The starting design was a 122-residue nanobody (VHH), modelled against a DUF3024 domain-containing protein from Paenibacillus, which it met with all three CDR loops and part of its framework. Binding was never measured: the structures and outcomes described here were all computed. Residues are numbered sequentially along each chain, not by an antibody scheme.

Target sequence: MDDFTKKRIQKIMDHYTENAVPEHVKSQIKISYKFRGNHVTLIEERQAFQSDQWVQMPVAQFRLDEKAWKVYWQDSKGKWHFIDDIEPNEDFETQLKIVDEGHNGMFWG

Starting sequence: QVQLQESGGGSVQPGGSLTLSCAASGYTSSVNEVGWFRQAPGKENEGVAAIFLRNGIATYADSVKGRFTISRDNAKDTVYLRMNSLKPEDTAIYYCASEFRVRSRFDFEDYWGQGTQVTVSS

In silico complex, binder last:
Amino acid sequence: MDDFTKKRIQKIMDHYTENAVPEHVKSQIKISYKFRGNHVTLIEERQAFQSDQWVQMPVAQFRLDEKAWKVYWQDSKGKWHFIDDIEPNEDFETQLKIVDEGHNGMFWG
Amino acid sequence: QVQLQESGGGSVQPGGSLTLSCAASGYTSSVNEVGWFRQAPGKENEGVAAIFLRNGIATYADSVKGRFTISRDNAKDTVYLRMNSLKPEDTAIYYCASEFRVRSRFDFEDYWGQGTQVTVSS
Repeated sequence: MDDFTKKRIQKIMDHYTENAVPEHVKSQIKISYKFRGNHVTLIEERQAFQSDQWVQMPVAQFRLDEKAWKVYWQDSKGKWHFIDDIEPNEDFETQLKIVDEGHNGMFWG
Repeated sequence: QVQLQESGGGSVQPGGSLTLSCAASGYTSSVNEVGWFRQAPGKENEGVAAIFLRNGIATYADSVKGRFTISRDNAKDTVYLRMNSLKPEDTAIYYCASEFRVRSRFDFEDYWGQGTQVTVSS
């Protein structure tokens, strides 16, 4: 991923993650992201029940392939799967919105 | 609605082992985290171990680390607590509790089982 694209996605994701969590739960829930090559991983972080321990739970992964973003979900064994009914799209914000809205309960479980 | 049933409690000698089970039934698709809690006579309820169902990440109280293992069976909606090297201090009623999302991904409620007794004595 080139630096211009990375900086643009960083700006989008910084804004999204800063604003995604209601104020009343920010002490217990964080939304974050990380890059790995052409992959952007959206992560939910939580304190475990009655614990000070934080656990990272990947929500979705966006993969840039030939100028289009593909959306992946993670199964309970940690493997990533392409989502056939989310069409690849050059507009990253479109893909982020689909994940944010849950896509029939697929992501925020 | 979610219903939780604990099983596997009993009496053992110090150094012994037990495995507790927490079987979930009813509407379980929204369950986020399952935990084991215990209450000894005259003491406050304390968290023992918990597991996130989506990714299997487990957390433990310091007093049980290295001795207890929490795990899940995805096919059977069952969470286990394997307890090794049991001590008299582990004597308590053990409760299974689940956390699930209610109205939004930021709203959670808890369901609790009825408890199962674990007694560790000579």

The target loop carrying F49 lay against binder residues E33, F37, D110 and W112. In CDR2, F52 rested on target R46, A48, V55 and M57, while binder R54 formed a salt bridge with target E44 and hydrogen-bonded to the target backbone. CDR3 placed F106 on a nonpolar patch made by target V21, P22, V25 and I29, and paired its E99, R101 and R105 with the opposite charges of target R46, E44 and D100, respectively. Each mutant was made from and compared with the working design, meaning the best one so far.

The mutant carrying I57→D, R101→G and F106→W was predicted to bind the target worse. Binder I57 had touched target V55, R101 had engaged target E44 and W108, and F106 had covered the nonpolar patch. No reliable pose emerged, so the loss could not be divided among the new charge, the deleted side chain and the larger ring. The starting design was kept.

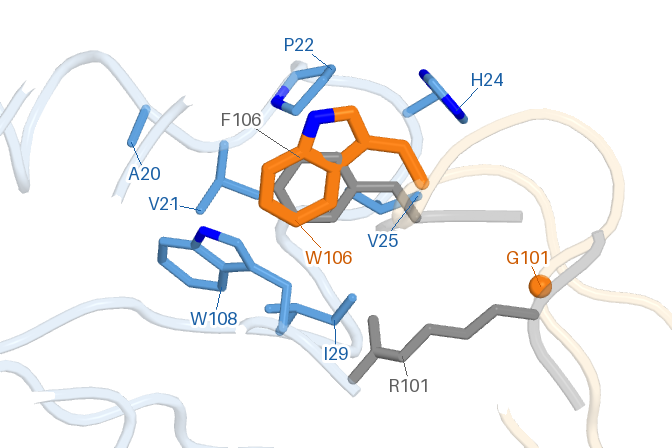
Binder F106→W and R101→G near target V21, P22, V25, I29 and W108, with old side chains in gray, new ones in orange and target residues in blue. Each close-up shows one of several predicted models, with close polar atoms joined by dashes; only those that persist from model to model count as bonds in the text.

The pair E99→Y and F106→M weakened predicted affinity and was discarded. Tyrosine could not reproduce the salt bridge from binder E99 to target R46, and methionine replaced a flat ring on the nonpolar patch with a flexible chain. Either might have mattered, but the mutant's placement was too uncertain to tell.

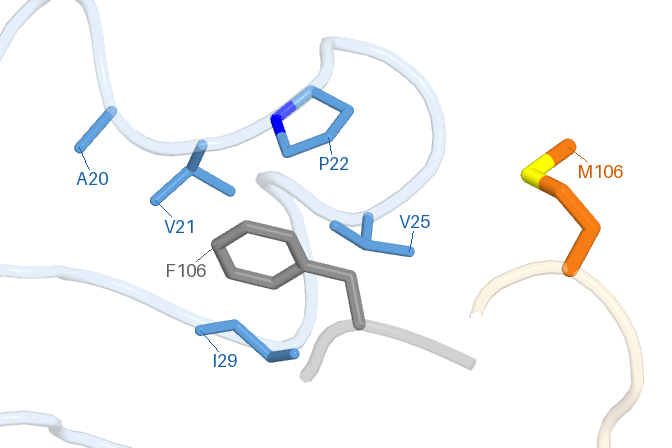
Binder F106→M, overlaid on the earlier design's pose, with target A20, V21, P22, V25 and I29.

With I57→H, R105→W and F108→E, the binder was predicted to grip the target far worse. Its new contacts could not be established. Binder R105 had paired with target D100, which tryptophan could not do through charge, and F108 had lain against target I29 and R46, a partly nonpolar surface where a carboxylate may have been costly to bury. None of the substitutions was kept.

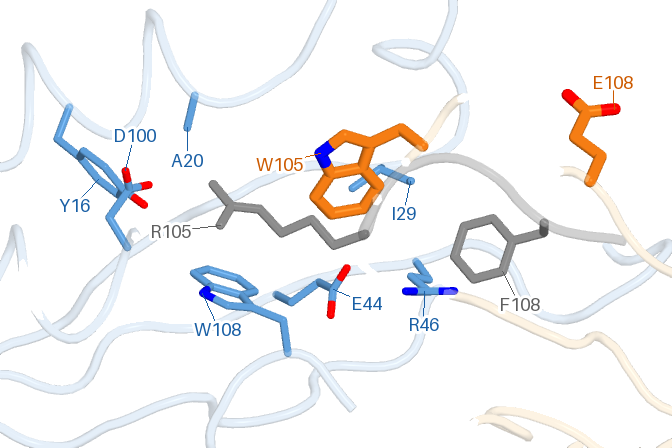
Binder R105→W and F108→E, overlaid on the earlier design's pose, with target I29, R46, D100 and W108.

When it came to T59→S and F106→L, modelled binding got worse, and the mutant was dropped. Both substitutions preserved the general character of a side chain while shrinking it, the first against target A48 and the second against the nonpolar patch. Reduced surface contact was a plausible cause, although there was no dependable structure to confirm it.

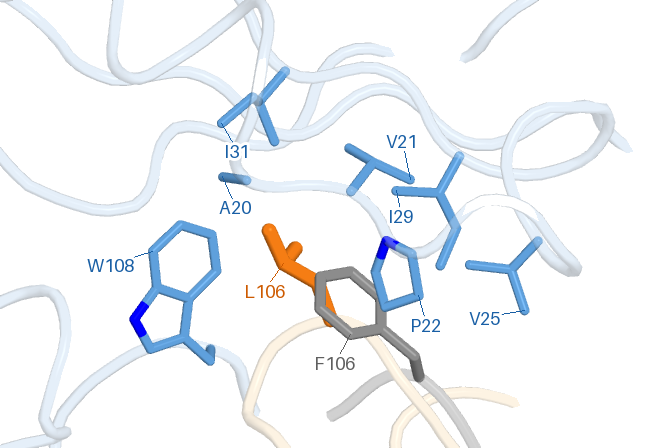
Binder F106→L among target V21, P22, V25, I29, I31 and W108.

Introducing F52→V, T59→A and A97→P was expected to lower affinity sharply, and the working design stood. Valine probably could not span the target surface from R46 to M57 as the ring of binder F52 had. Alanine also offered less to target A48, and proline may have strained the binder backbone at a position that had only grazed target F49. The complex could not be modelled with confidence.

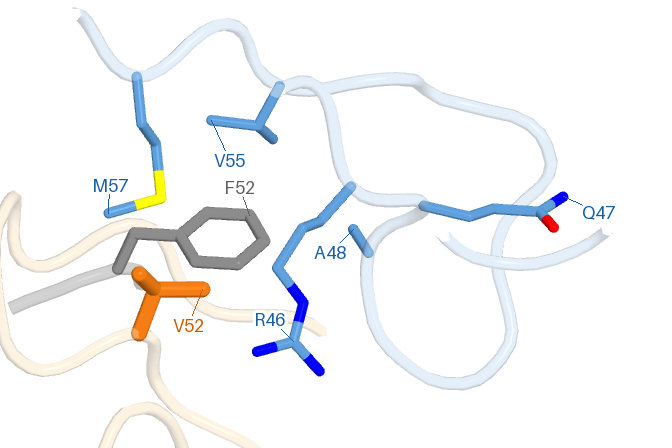
Binder F52→V beside target R46, Q47, A48, V55 and M57.

For I57→R and T59→N, the prediction was that binding went down. The original residues had contacted target V55 and A48, both small and nonpolar, which may have been poor partners for larger, more polar replacements. No trustworthy pose was available to test this reading, and the pair was set aside.

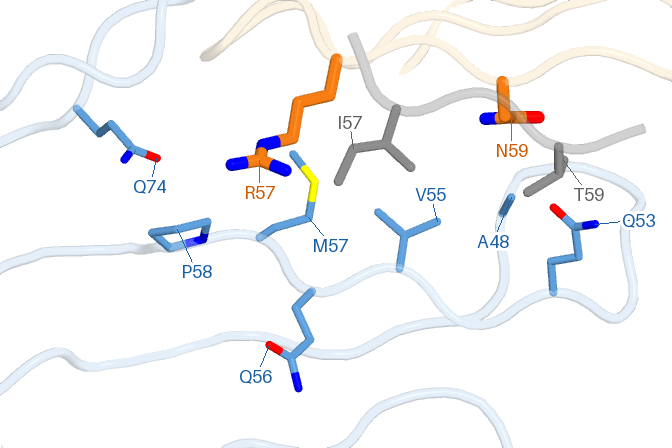
Binder I57→R and T59→N near target A48, Q53, V55 and M57.

The R54→E, F106→V and F108→Y mutant was predicted to bind far worse and was not retained. The charge reversal would have put an acid where binder R54 had paired with target E44, and removed a hydrogen-bond donor to the backbone of target M57, P58 and F107. Both phenylalanines touching target I29 changed too, however, and the new arrangement was unresolved, so the reversal could not be singled out.

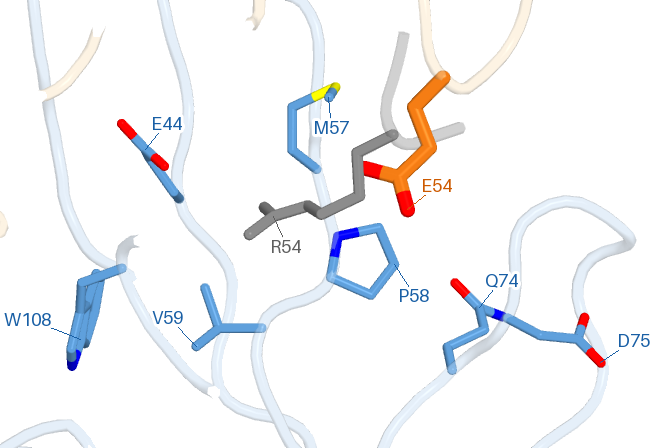
Binder R54→E with target E44, M57, P58 and W108.

Combining N55→W with R105→Y greatly weakened predicted affinity, leaving the working design unchanged. Binder N55 had only brushed the target around Q56, M57 and S76, where there may have been little room for tryptophan, while tyrosine gave up the salt bridge to target D100. The mutant had no well-defined pose in which to examine either effect.

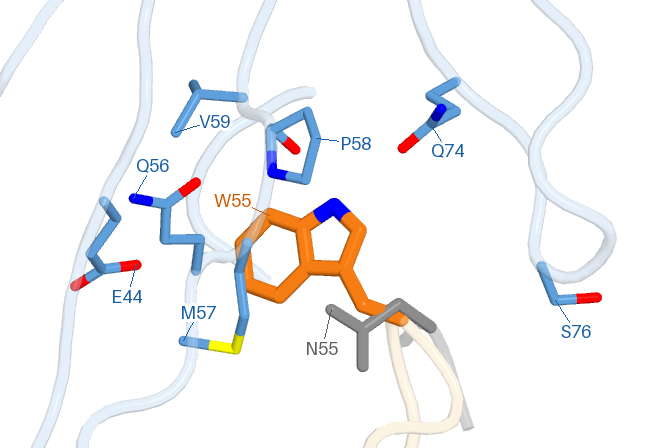
Binder N55→W, overlaid on the earlier design's pose, with target Q56, M57, P58 and S76.

With F52→N and F108→W, the modelled grip on the target was much poorer, and this mutant was also rejected. Both original rings had lain against target R46. One became a small amide and the other a bulkier ring, which may have disturbed packing around that arginine, though the resulting contacts remained unknown.

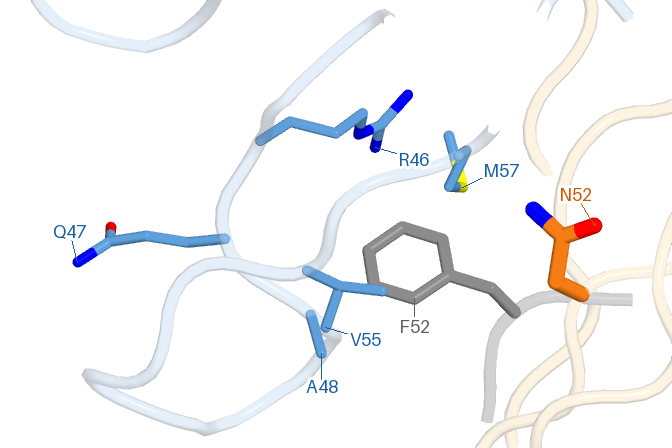
Binder F52→N beside target R46, Q47, A48, V55 and M57.

In the case of N32→I and D110→I, predicted binding got better. Binder N32 had scarcely reached target R46, whereas I32 packed against it. Binder I110 kept the aspartate's contact with target F49 but offered the ring a hydrocarbon surface instead of a charge. Elsewhere, binder E99 gained contact with target F49, and R105 lost its hydrogen bond to the backbone of target D100. Improved nonpolar packing was a likely explanation, although neither substitution was tested alone. This mutant became the working design.

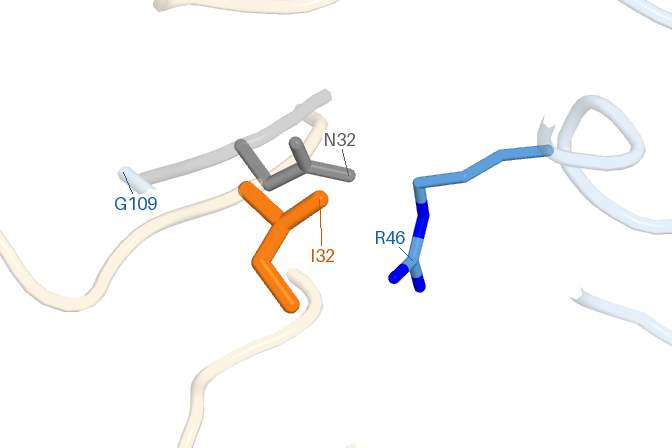
Binder N32→I with target R46 and G109.

Adding S29→N, N55→R and R105→F was expected to lower affinity. Binder N29 made only a glancing contact with target G109, and R55 gained a hydrogen bond to target Q74. Binder F105 lay against target E101, G102 and W108 but no longer formed the salt bridge to D100, while binder R54 lost hydrogen bonds to the backbone of target M57 and G109. These mixed changes did not clearly explain the decline, and the substitutions were not carried forward.

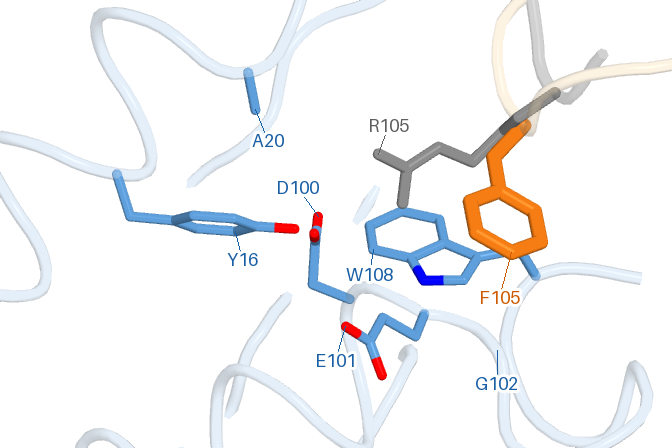
Binder R105→F near target D100, E101, G102 and W108.

The set R54→N, D107→Q and I110→R weakened computed affinity and was discarded. Binder R54 had hydrogen-bonded to the backbone of target M57, P58, F107 and G109, whereas the shorter asparagine merely rested against M57. Binder position 107 made no stable contact in either form, and R110 still touched target F49. The lost hydrogen bonds were the most evident cause, though returning a charge to position 110 may have contributed.

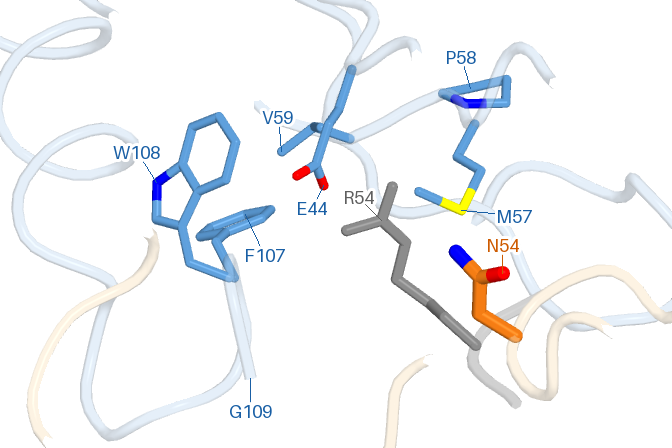
Binder R54→N with target M57, P58, F107 and G109.

With E99→K, F100→S and R105→P, the binder was predicted to hold the target better. This came despite the loss of the salt bridges to target R46 and D100. Binder K99 kept contact with target F49 and P105 with target W108, while position 100 still had no steady partner. Binder I32 now reached target G109, and F106 exchanged target V25 for I31 and W108, although R54 lost its bonds to the backbone of target M57 and G109. Proline may have stiffened CDR3 in a useful shape. The same shifts of binder F106 and R54 had occurred in the weaker mutant containing R105→F, so they could not alone explain the outcome. All three substitutions entered the working design.

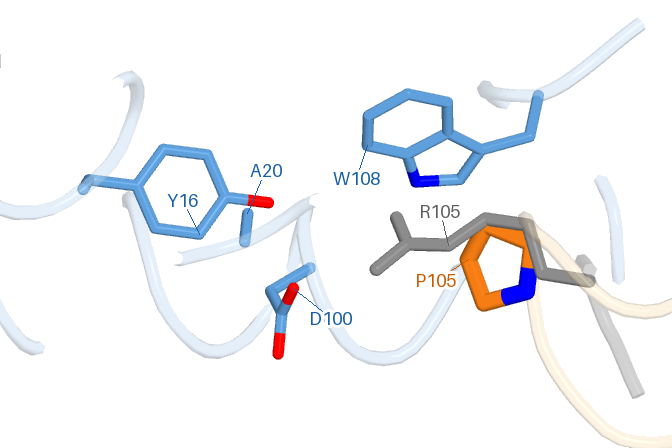
Binder R105→P with target Y16, A20, D100 and W108.

As for A50→L, F108→Q and I110→L, modelled binding got worse. Binder L50 made fuller contact with target F49 than alanine had, but L110 lost touch with that ring. Binder Q108 traded packing against target I29 for a hydrogen bond to target R46. Contacts from binder I32 to target G109 and from binder R54 to target M57 also disappeared, as did the hydrogen bond from binder E33 to the target F49 backbone. The losses apparently outweighed the gains, and the mutant was dropped.

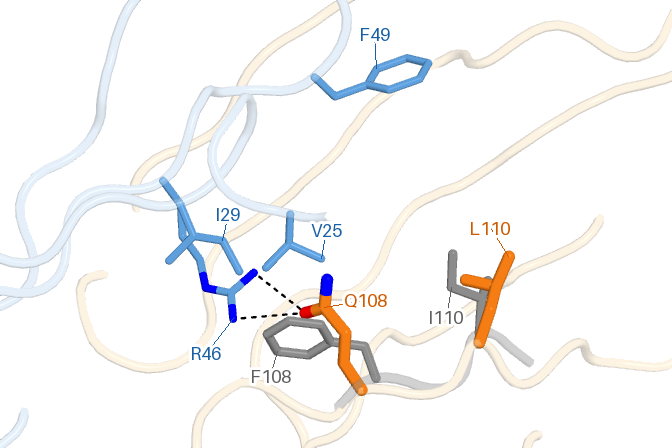
Binder F108→Q and I110→L with target V25, I29, R46 and F49.

Placing E33→F and F106→L in the binder was expected to lower affinity severely, and neither was kept. A phenylalanine side chain could not replace the hydrogen bond from binder E33 to the backbone of target F49. Leucine, meanwhile, was probably less able to fill the site of binder F106, by then comprising target A20, V21, P22, I29, I31 and W108. No credible pose was obtained to separate these effects.

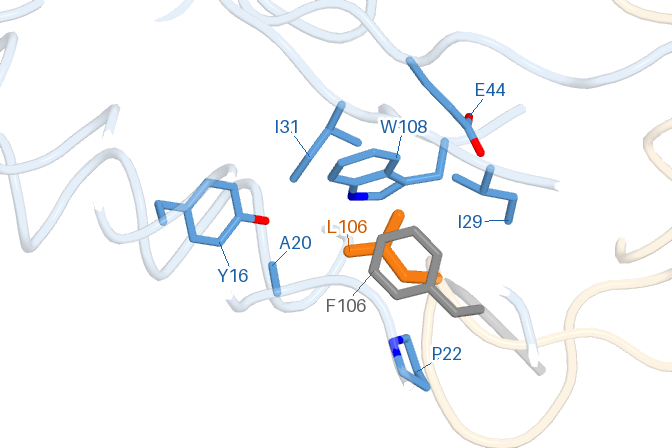
Binder F106→L among target A20, P22, I29, I31 and W108.

For E33→Q and R101→L, predicted binding was up. Binder Q33 kept the glutamate's contacts with target A48 and F49 and added a hydrogen bond to the backbone of target Q47, consistent with an amide's ability to donate as well as accept. Binder L101 only skimmed the target, giving up the arginine's interactions with target E44 and W108 but also removing a positive charge close to target R46. Binder R54 gained bonds to the backbone of target M106 and W108 and contact with F107, while releasing target M57 and P58, and binder F108 lost contact with target I29. Better hydrogen bonding and reduced repulsion may both have helped, and both substitutions were retained.

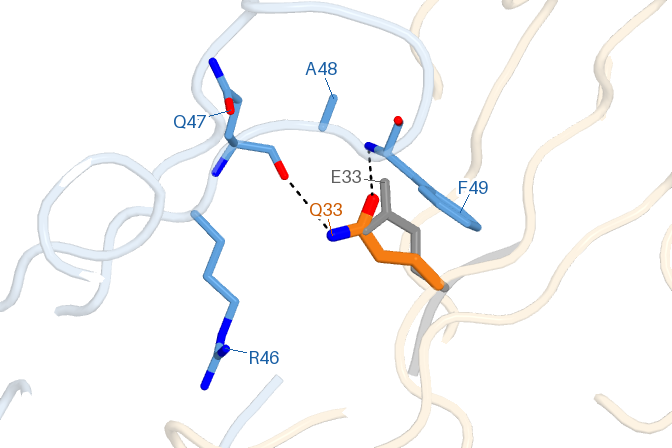
Binder E33→Q with target R46, Q47, A48 and F49.

That mutant was the best design overall. It carried N32→I, E33→Q, E99→K, F100→S, R101→L, R105→P and D110→I, had a confidently modelled interface, and was predicted to bind far better than the starting design.

Final sequence: QVQLQESGGGSVQPGGSLTLSCAASGYTSSVIQVGWFRQAPGKENEGVAAIFLRNGIATYADSVKGRFTISRDNAKDTVYLRMNSLKPEDTAIYYCASKSLVRSPFDFEIYWGQGTQVTVSS

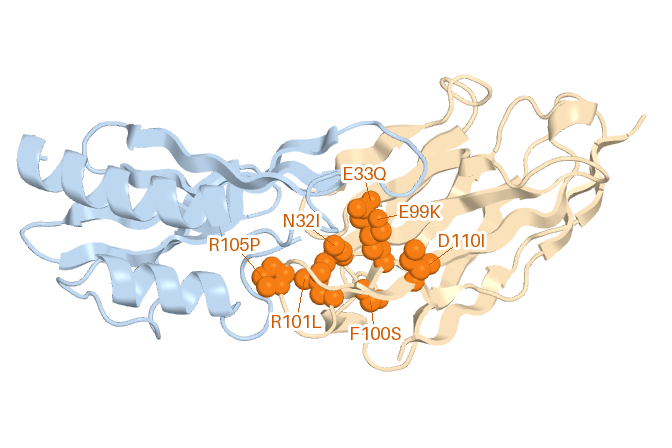
The whole final complex, with the target in pale blue, the binder in pale orange and side chains that differ from the start as orange spheres.

Taken together, the predictions favored nonpolar packing and hydrogen bonds to the target backbone over several of the original salt bridges. Target F49 was best enclosed by binder F37, A50, A97, K99 and I110, with an amide at position 33 to bond to the adjacent backbone. The favored binder also had isoleucine at 32 against target R46, a nonpolar residue at 57 against target V55, and a long hydrogen-bond donor, arginine, at 54 to reach the backbone of target M106 to G109. Phenylalanine at 52 covered target R46, A48, V55 and M57, and phenylalanine at 106 occupied the patch around target V21, I29 and W108, with proline beside it at 105.

The predictions argued against replacing binder F52, R54 or F106, putting polar or charged residues at 57, or placing an aromatic ring at 105. Mutants that altered binder N55, T59 or F108 also consistently fared worse. Because every mutant combined substitutions, these preferences were inferred from recurring patterns and modelled contacts, and none was established for a single position alone.